# Substitutions in a minibinder against a SocA-like Panacea domain

The target is a bacterial antitoxin SocA-like Panacea domain-containing protein.

Target: MAYDARSVANELVRIAGAKGRTLTNMQLQKLVYIAHGYSLAILQKPLIKQIVEAWRYGPVVPDLYHALRQYGNGVVNSPINILPAEELSETDKALLASVESAYGRFTGPQLSTMTHREGTPWREVYRPNAFFNNDVIPDSLIKEHYVRLLNERAGIVPA

Starting binder: MDEIEKLLKKAVKDIKSSKKDGKKLLRKLFKDLVKKFEGSSYESSSDDKKRDVLHLELDGKIYFIILQEIGDNLSLIIYRFNNLIEKFSFAAT

Predicted complex (target, then binder):
């Protein structure tokens, strides 16, 4: 079952906080996107129910972007209000804990670079000379990318 | 060889030699592993029951073990999060 991206962000903040770490607005934006990608590839299901768009500096979940605007460049230090409240499954919480462990040590700009370089779903969709910079990045493209990453790390190269 | 990979490789070998219901046997194993390892969980897809996910915590490592029914075959994949450890494909019976 897919969740509101704000619920996923809240869980990431909780996980980091339990380790004495904080997450910035930009870190959360990118970690939620990365977690969605691994959910598609490993668990074969979407993690978030919102769409992902290709913006100038990488993939963005617009609903989450607007919910986090109040923090600007800063640390997200309180839960985002969500009605009704969602409870994530233990498996989805474990996926988020793994994503935070592997990627939470990177800065927001580092995570941004990882998600909008050549060979990423963002690059496939993003049109730098277009009048609008908000084309949808389909889940199928995101899934394909993260499946490819998993295969490359195992020494298996997709055909 | 990873301890979980060894365990699952043996289970697949036993299923192949016995021609028993592989999905049922692996679901039983998953449930037993959840009982044995605190913080672990198991779930099946709600829509079609053709995908089972075991989240397993062992020795400070997090595993996702995916059992999927594809036609008459089973696919069993072991991830240690963002690393694919092993993939098995075998007849369900």
């Amino acid at each position: 079952m897919a969740y509101d991206a704000r619920s996923v962000a809240n869980e990431l903040v909780r996980i980091a906080g339990a380790k004495g770490r904080t997450l910035t607005n930009m870190q959360l934006q990118k970690l939620v996107y990365i977690a969605h990608g691994y959910s598609l590839a490993i668990l074969q299901k979407p993690l978030i129910k919102q769409i992902v768009e290709a913006w100038r500096y990488g993939p963005v979940v617009p609903d989450l972007y607007h919910a986090l605007r109040q923090y600007g460049n800063g640390v997200v230090n309180s839960p985002i209000n969500i009605l009704p409240a969602e409870e994530l499954s233990e498996t989805d919480k474990a996926l988020l804990a793994s994503v935070e462990s592997a990627y939470g040590r990177f800065t927001g700009p580092q995570l941004s670079t990882m998600t909008h370089r050549e060979g990423t779903p963002w690059r496939e969709v993003y049109r730098p000379n277009a009048f609008f910079n908000n084309d949808v990045i389909p889940d199928s493209l995101i899934k394909e990318h993260y499946v490819r990453l998993l295969n490359e790390r195992a020494g298996i190269v997709p055909a | 060889m990873d301890e979980i990979e060894k365990l699952l490789k043996k289970a697949v070998k036993d299923i192949k030699s016995s021609k028993k219901d592989g999905k049922k046997l692996l679901r039983k194993l998953f449930k037993d592993l959840v009982k044995k390892f605190e913080g672990s969980s198991y779930e099946s897809s709600s829509d079609d029951k053709k995908r089972d996910v075991l989240h397993l915590e062992l020795d400070g490592k997090i595993y996702f073990i995916i059992l999927q029914e594809i036609g008459d075959n089973l696919s069993l994949i072991i991830y240690r999060f963002n690393n694919l450890i092993e993939k098995f494909s075998f007849a369900a019976t």

All structures and binding outcomes here are computed predictions, not measurements.

## Y79R/F81M/L84M

Q: Binder Tyr79 touches target Ile42 and Leu150, Phe81 the target's Tyr38/Leu95/Val99 patch, and Leu84 target Ala154. Do these substitutions affect binding at all?

A: Not really: the prediction is neutral, so the start remains the working design. The binder repositions, pairing Arg79 with target Glu152, while Met81 covers less of the patch. Gains and losses may cancel.

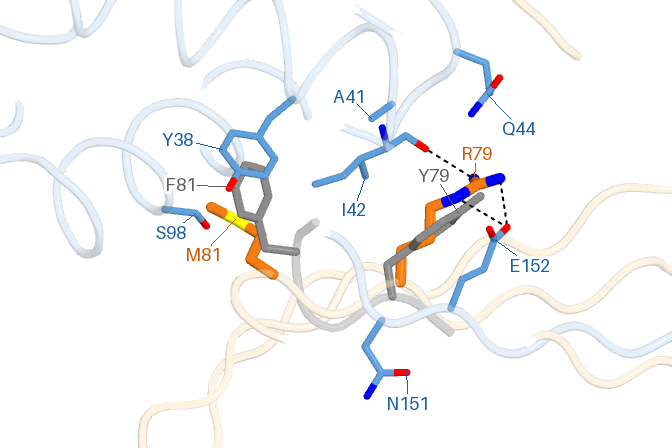
F81M and Y79R (old side chains gray, new orange) near target Tyr38, Ile42 and Glu152 (blue), with the old binder overlaid on the new pose. Throughout, dashed lines are the polar contacts of just the one model drawn; some don't hold up in repeat predictions, and the text doesn't count them.

## R51K/Y79W/N83D

Q: Binder Arg51 meets target Gln44, Tyr79 meets target Ile42, and Asn83 grazes target Arg153. Should this mutant bind worse?

A: Yes, it is predicted to. Trp79 keeps tyrosine's partners and Lys51 adds a hydrogen bond to the target backbone, so the contacts offer no clear explanation.

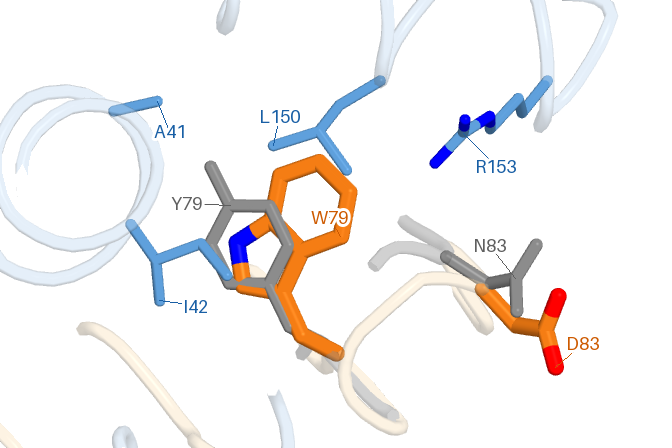
Y79W and N83D near target Ile42, Leu150 and Arg153.

## Y79F/R80K/F81P/N82D

Q: Binder Tyr79 touches target Ile42, loop residues Phe81 and Asn82 touch target Tyr38, and Arg80 has no steady partner. How would the interaction change?

A: It would weaken greatly in the model, leaving no reliable placement. Proline probably strips hydrophobic contact and distorts the loop, though it isn't tested alone.

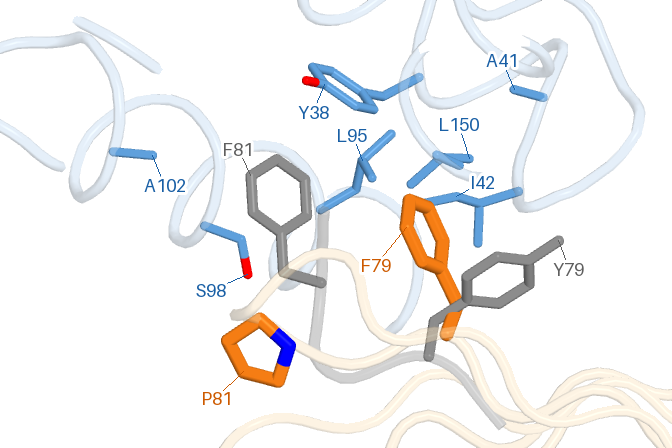
F81P and Y79F overlaid on the earlier pose, near target Tyr38, Ile42 and Leu95.

## S44R

Q: Ser44, on the binder's first strand, makes no lasting target contact. Is binding better after S44R?

A: Better, the model says, and this becomes the working design. Arg44 has no steady partner either, so contacts don't explain the gain.

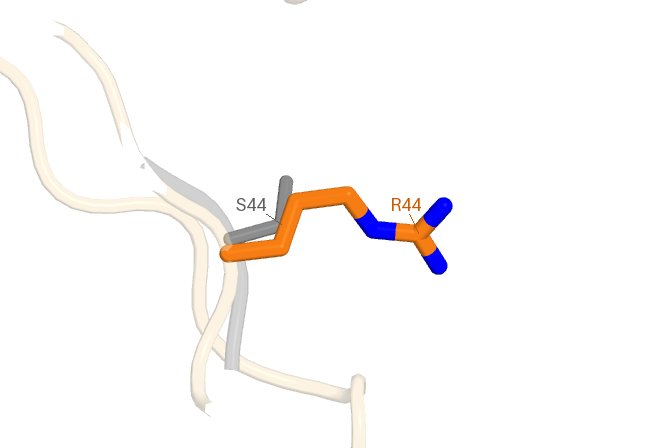
S44R, with no target residue close enough to draw.

## S46H/R51Q/I85L

Q: Binder Ser46 grazes target Met1, Arg51 hydrogen-bonds to the backbone of target Leu43 and Gln44, and Ile85 lacks a partner. What do these substitutions do?

A: They enhance predicted binding and are kept. Gln51 retains the bond to target Leu43, while His46 and Leu85 contact nothing steadily. Removing positive charge near target Lys45 might help.

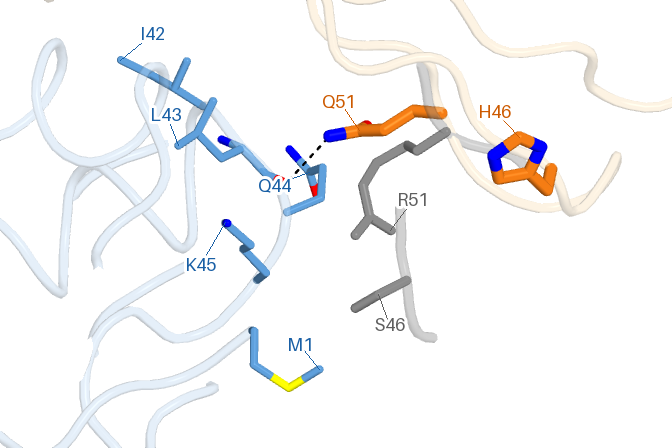
R51Q and S46H near target Met1, Leu43 and Gln44.

## E43S/F64M/F81Y/N82V

Q: Binder Glu43 hydrogen-bonds to target Ser89 and Thr91, Phe64 and Phe81 share target Leu95, and Asn82 touches target Tyr38. Is this mutant a gain or a loss?

A: A large predicted loss, with no dependable pose. Changing both phenylalanines may spoil the hydrophobic fit.

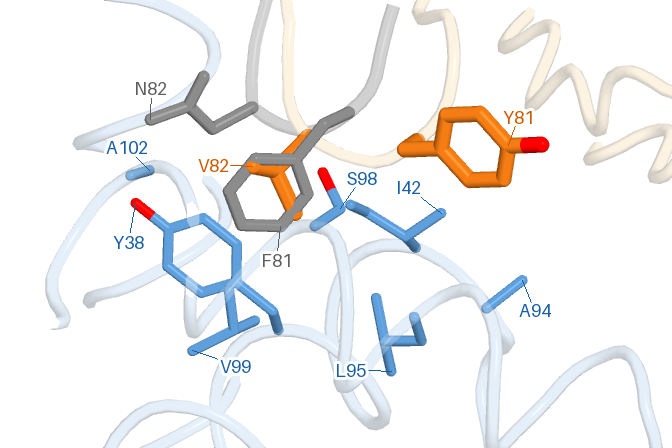
F81Y and N82V near target Tyr38, Leu95 and Val99.

## V12A/Y42E/N82D

Q: Binder Val12 (helix) and Tyr42 (first strand) lack steady partners, while Asn82 rests against target Tyr38. Does this mutant change binding?

A: Yes, predicted binding strengthens, and all three substitutions carry forward. Binder Glu42 hydrogen-bonds to target Ser89 and Thr91, and Asp82 forms a salt bridge with target Arg153. Binder Arg44 also reaches target Ser89 now. Both acids seem well matched, though neither is isolated.

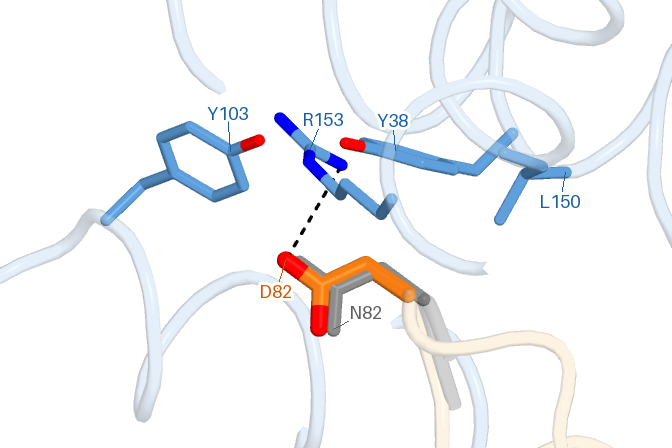
N82D near target Tyr38 and Arg153.

## E42R/F64L/L84Q

Q: Binder Glu42 bonds to target Ser89 and Thr91, Phe64 covers target Ala94 and Leu95, and Leu84 meets target Ala154. Should this mutant bind worse?

A: Yes, far worse by prediction. The binder moves, and Arg42 trades those hydrogen bonds for a salt bridge with target Glu90. That trade, or Gln84 leaving target Ala154, may be responsible.

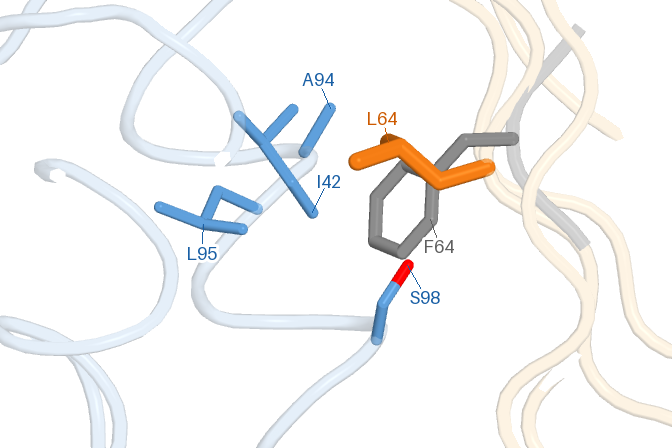
F64L near target Ile42, Ala94 and Leu95, with the old binder overlaid on the new pose.

## R44Q

Q: Binder Arg44, despite nearby target Lys45, now salt-bridges target Asp92 and hydrogen-bonds to target Ser89. How would R44Q change the interaction?

A: It is expected to weaken it sharply. Gln44 merely leans on target Lys45, suggesting that arginine's reach and charge outweigh any repulsion.

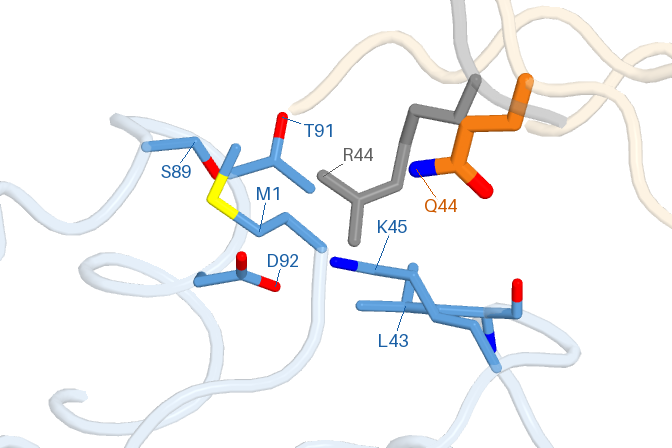
R44Q near target Lys45, Ser89 and Asp92.

## R44Q/Q51E/Y79S

Q: Binder Arg44 pairs with target Asp92, while Gln51 and Tyr79 both engage target Ile42. Is binding better after these substitutions?

A: No, it is predicted to be much worse, with no trustworthy pose. R44Q alone could account for that, although Glu51 also cannot donate glutamine's hydrogen bond.

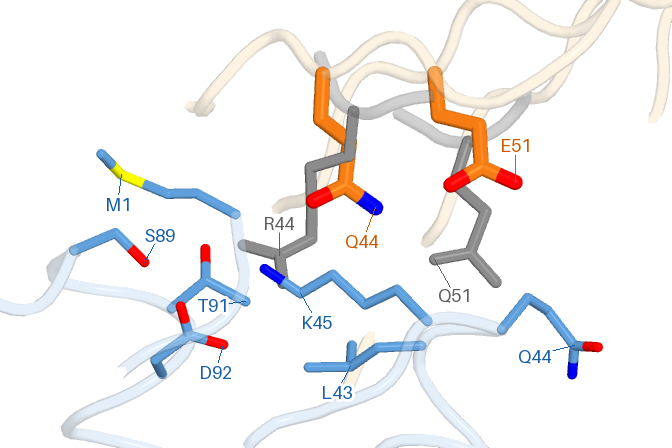
R44Q and Q51E near target Leu43, Gln44 and Asp92.

## Q51M/V53Y/Q68S/F81N

Q: Binder Gln51 and Val53 touch target Leu43, Gln68 grazes target Gln44, and Phe81 fills the target's hydrophobic patch. What does this mutant do?

A: It severely impairs modelled binding, and placement becomes uncertain. Small, polar Asn81 probably suits the patch poorly, and Tyr53 may crowd the interface.

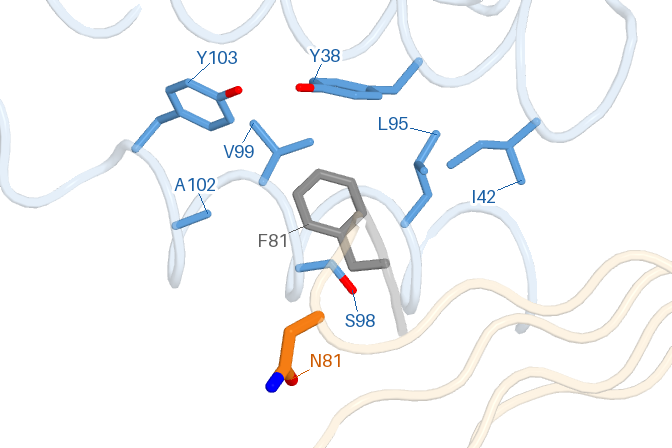
F81N overlaid on the earlier pose, near target Tyr38, Leu95 and Val99.

## E42Y/R44S/H55Y

Q: Binder Glu42, Arg44 and His55 surround target Thr91. Is replacing them a gain or a loss?

A: A heavy loss, by prediction. Both tyrosines touch target Thr91, but Ser44 contacts nothing steadily. Losing the polar bonds to target Ser89, Thr91 and Asp92 is the likely cause.

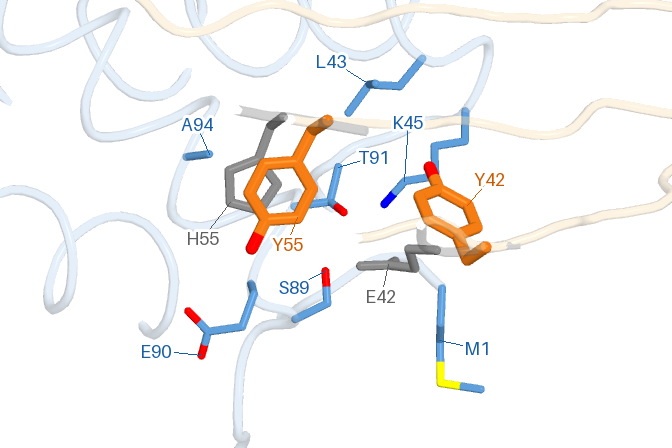
H55Y and E42Y near target Ser89, Thr91 and Ala94.

## L84E

Q: Leu84, on the binder's fifth strand, rests against target Ala154. Does L84E do anything to binding?

A: Yes, predicted binding falls steeply. Glu84 finds no partner, the binder reorients, and its Glu42 and Arg44 lose their bonds to target Ser89. A charge seems unwelcome at this nonpolar contact.

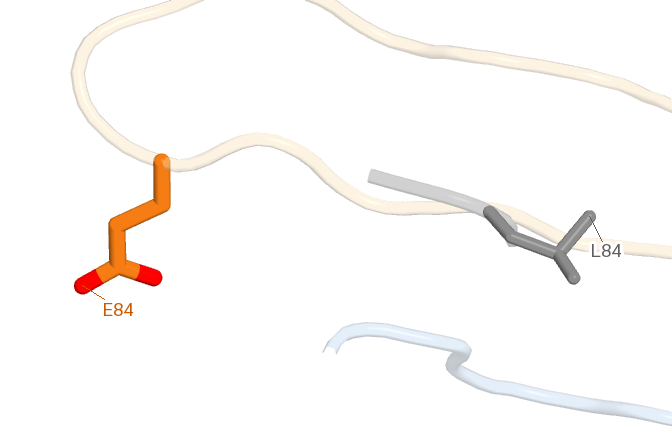
L84E, with the old binder overlaid on the new pose and no target residue close enough to draw.

## R44S/H46K/Q51R

Q: Binder Arg44 pairs with target Asp92, His46 lies against target Lys45 and Pro46, and Gln51 bonds to target Ile42's backbone. Should this mutant bind worse?

A: Yes, far worse in the model. Arg51 keeps the backbone bond, but Ser44 and Lys46 disengage. The missing salt bridge probably matters again.

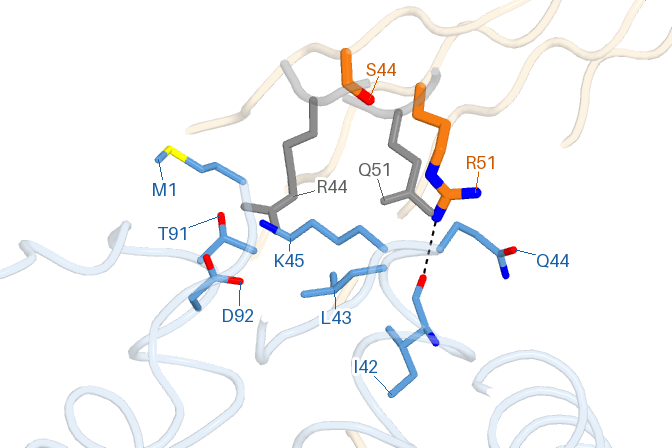
Q51R and R44S near target Ile42, Gln44 and Asp92.

## I66R

Q: Ile66, on the binder's third strand, touches target Ile42. How would I66R change the interaction?

A: It would greatly weaken it, the model suggests. Arg66 hydrogen-bonds to the backbone of target Ala41 and Ile42, but binder Glu42 and Arg44 lose bonds. The new polar contacts apparently cannot replace a snug hydrophobic fit.

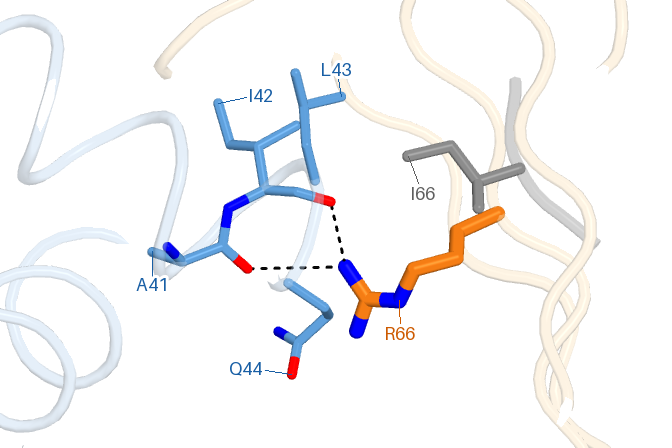
I66R near target Ala41, Ile42 and Gln44.

## K49L/I66V/Q68H/Y79R

Q: Binder Lys49 and, faintly, Gln68 touch target Gln44, while Ile66 and Tyr79 meet target Ile42. Is binding better in this mutant?

A: No, predicted binding is far worse. Arg79 keeps tyrosine's partners, but Val66 scarcely reaches target Ile42, and binder Glu42 and Arg44 lose bonds. Looser packing may be to blame.

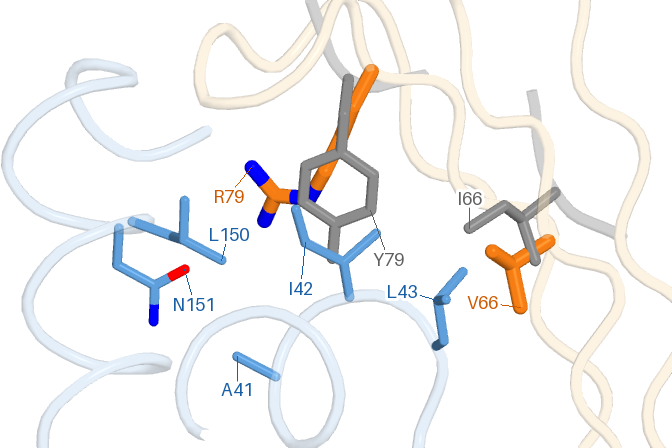
Y79R and I66V near target Ile42 and Leu150.

## K49I/H55V/K61N/I78A

Q: Binder Lys49 touches target Gln44 near target Lys143, and His55 meets target Glu90, Thr91 and Ala94. Binder Lys61 and Ile78 lack steady partners. What do these substitutions do?

A: They enhance predicted binding and are kept. Ile49 still touches target Gln44, and Val55 retains target Thr91 and Ala94. Relieving repulsion between the lysines may help, though no substitution is isolated.

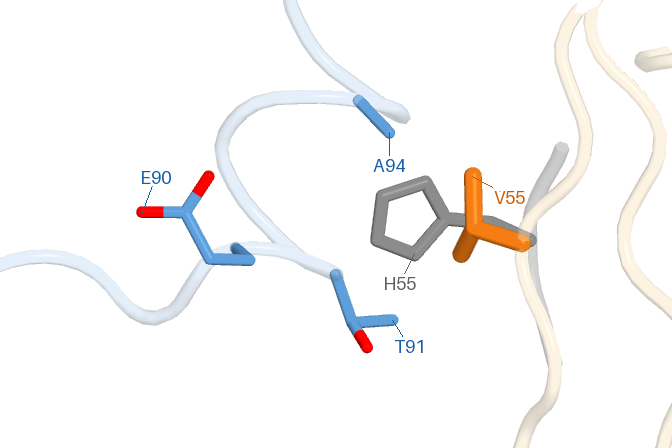
H55V near target Glu90, Thr91 and Ala94.

## What this target wants

The best design combines S44R, S46H/R51Q/I85L, V12A/Y42E/N82D and K49I/H55V/K61N/I78A. It is predicted to bind far better than the start, with a confidently modelled interface.

Final binder: MDEIEKLLKKAAKDIKSSKKDGKKLLRKLFKDLVKKFEGSSEERSHDDIKQDVLVLELDGNIYFIILQEIGDNLSLIAYRFDNLLEKFSFAAT

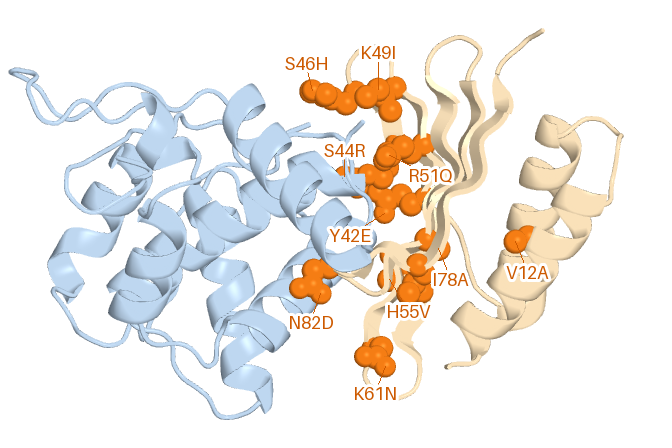
The final complex, with the target pale blue, the binder pale orange and substituted side chains as orange spheres.

The predictions favor a hydrophobic center. Binder Phe81 fills the patch around target Tyr38, Leu95 and Val99. Binder Phe64, Ile66 and Tyr79 gather around target Ile42, and Leu84 covers target Ala154. Methionines at 81 and 84 with arginine at 79 are tolerated together, in a different pose.

Around that center, they favor matched polar groups: binder Glu42 for target Ser89 and Thr91, Arg44 for target Asp92, and Asp82 for target Arg153. Uncharged binder Ile49 and Gln51 appear to suit the stretch around target Leu43 and Gln44.

The clearest things to avoid, each predicted from a single substitution, are trading binder Arg44 for glutamine, placing arginine at 66, and placing glutamate at 84. Proline, asparagine and tyrosine at 81 also look risky, although each appears only alongside other substitutions.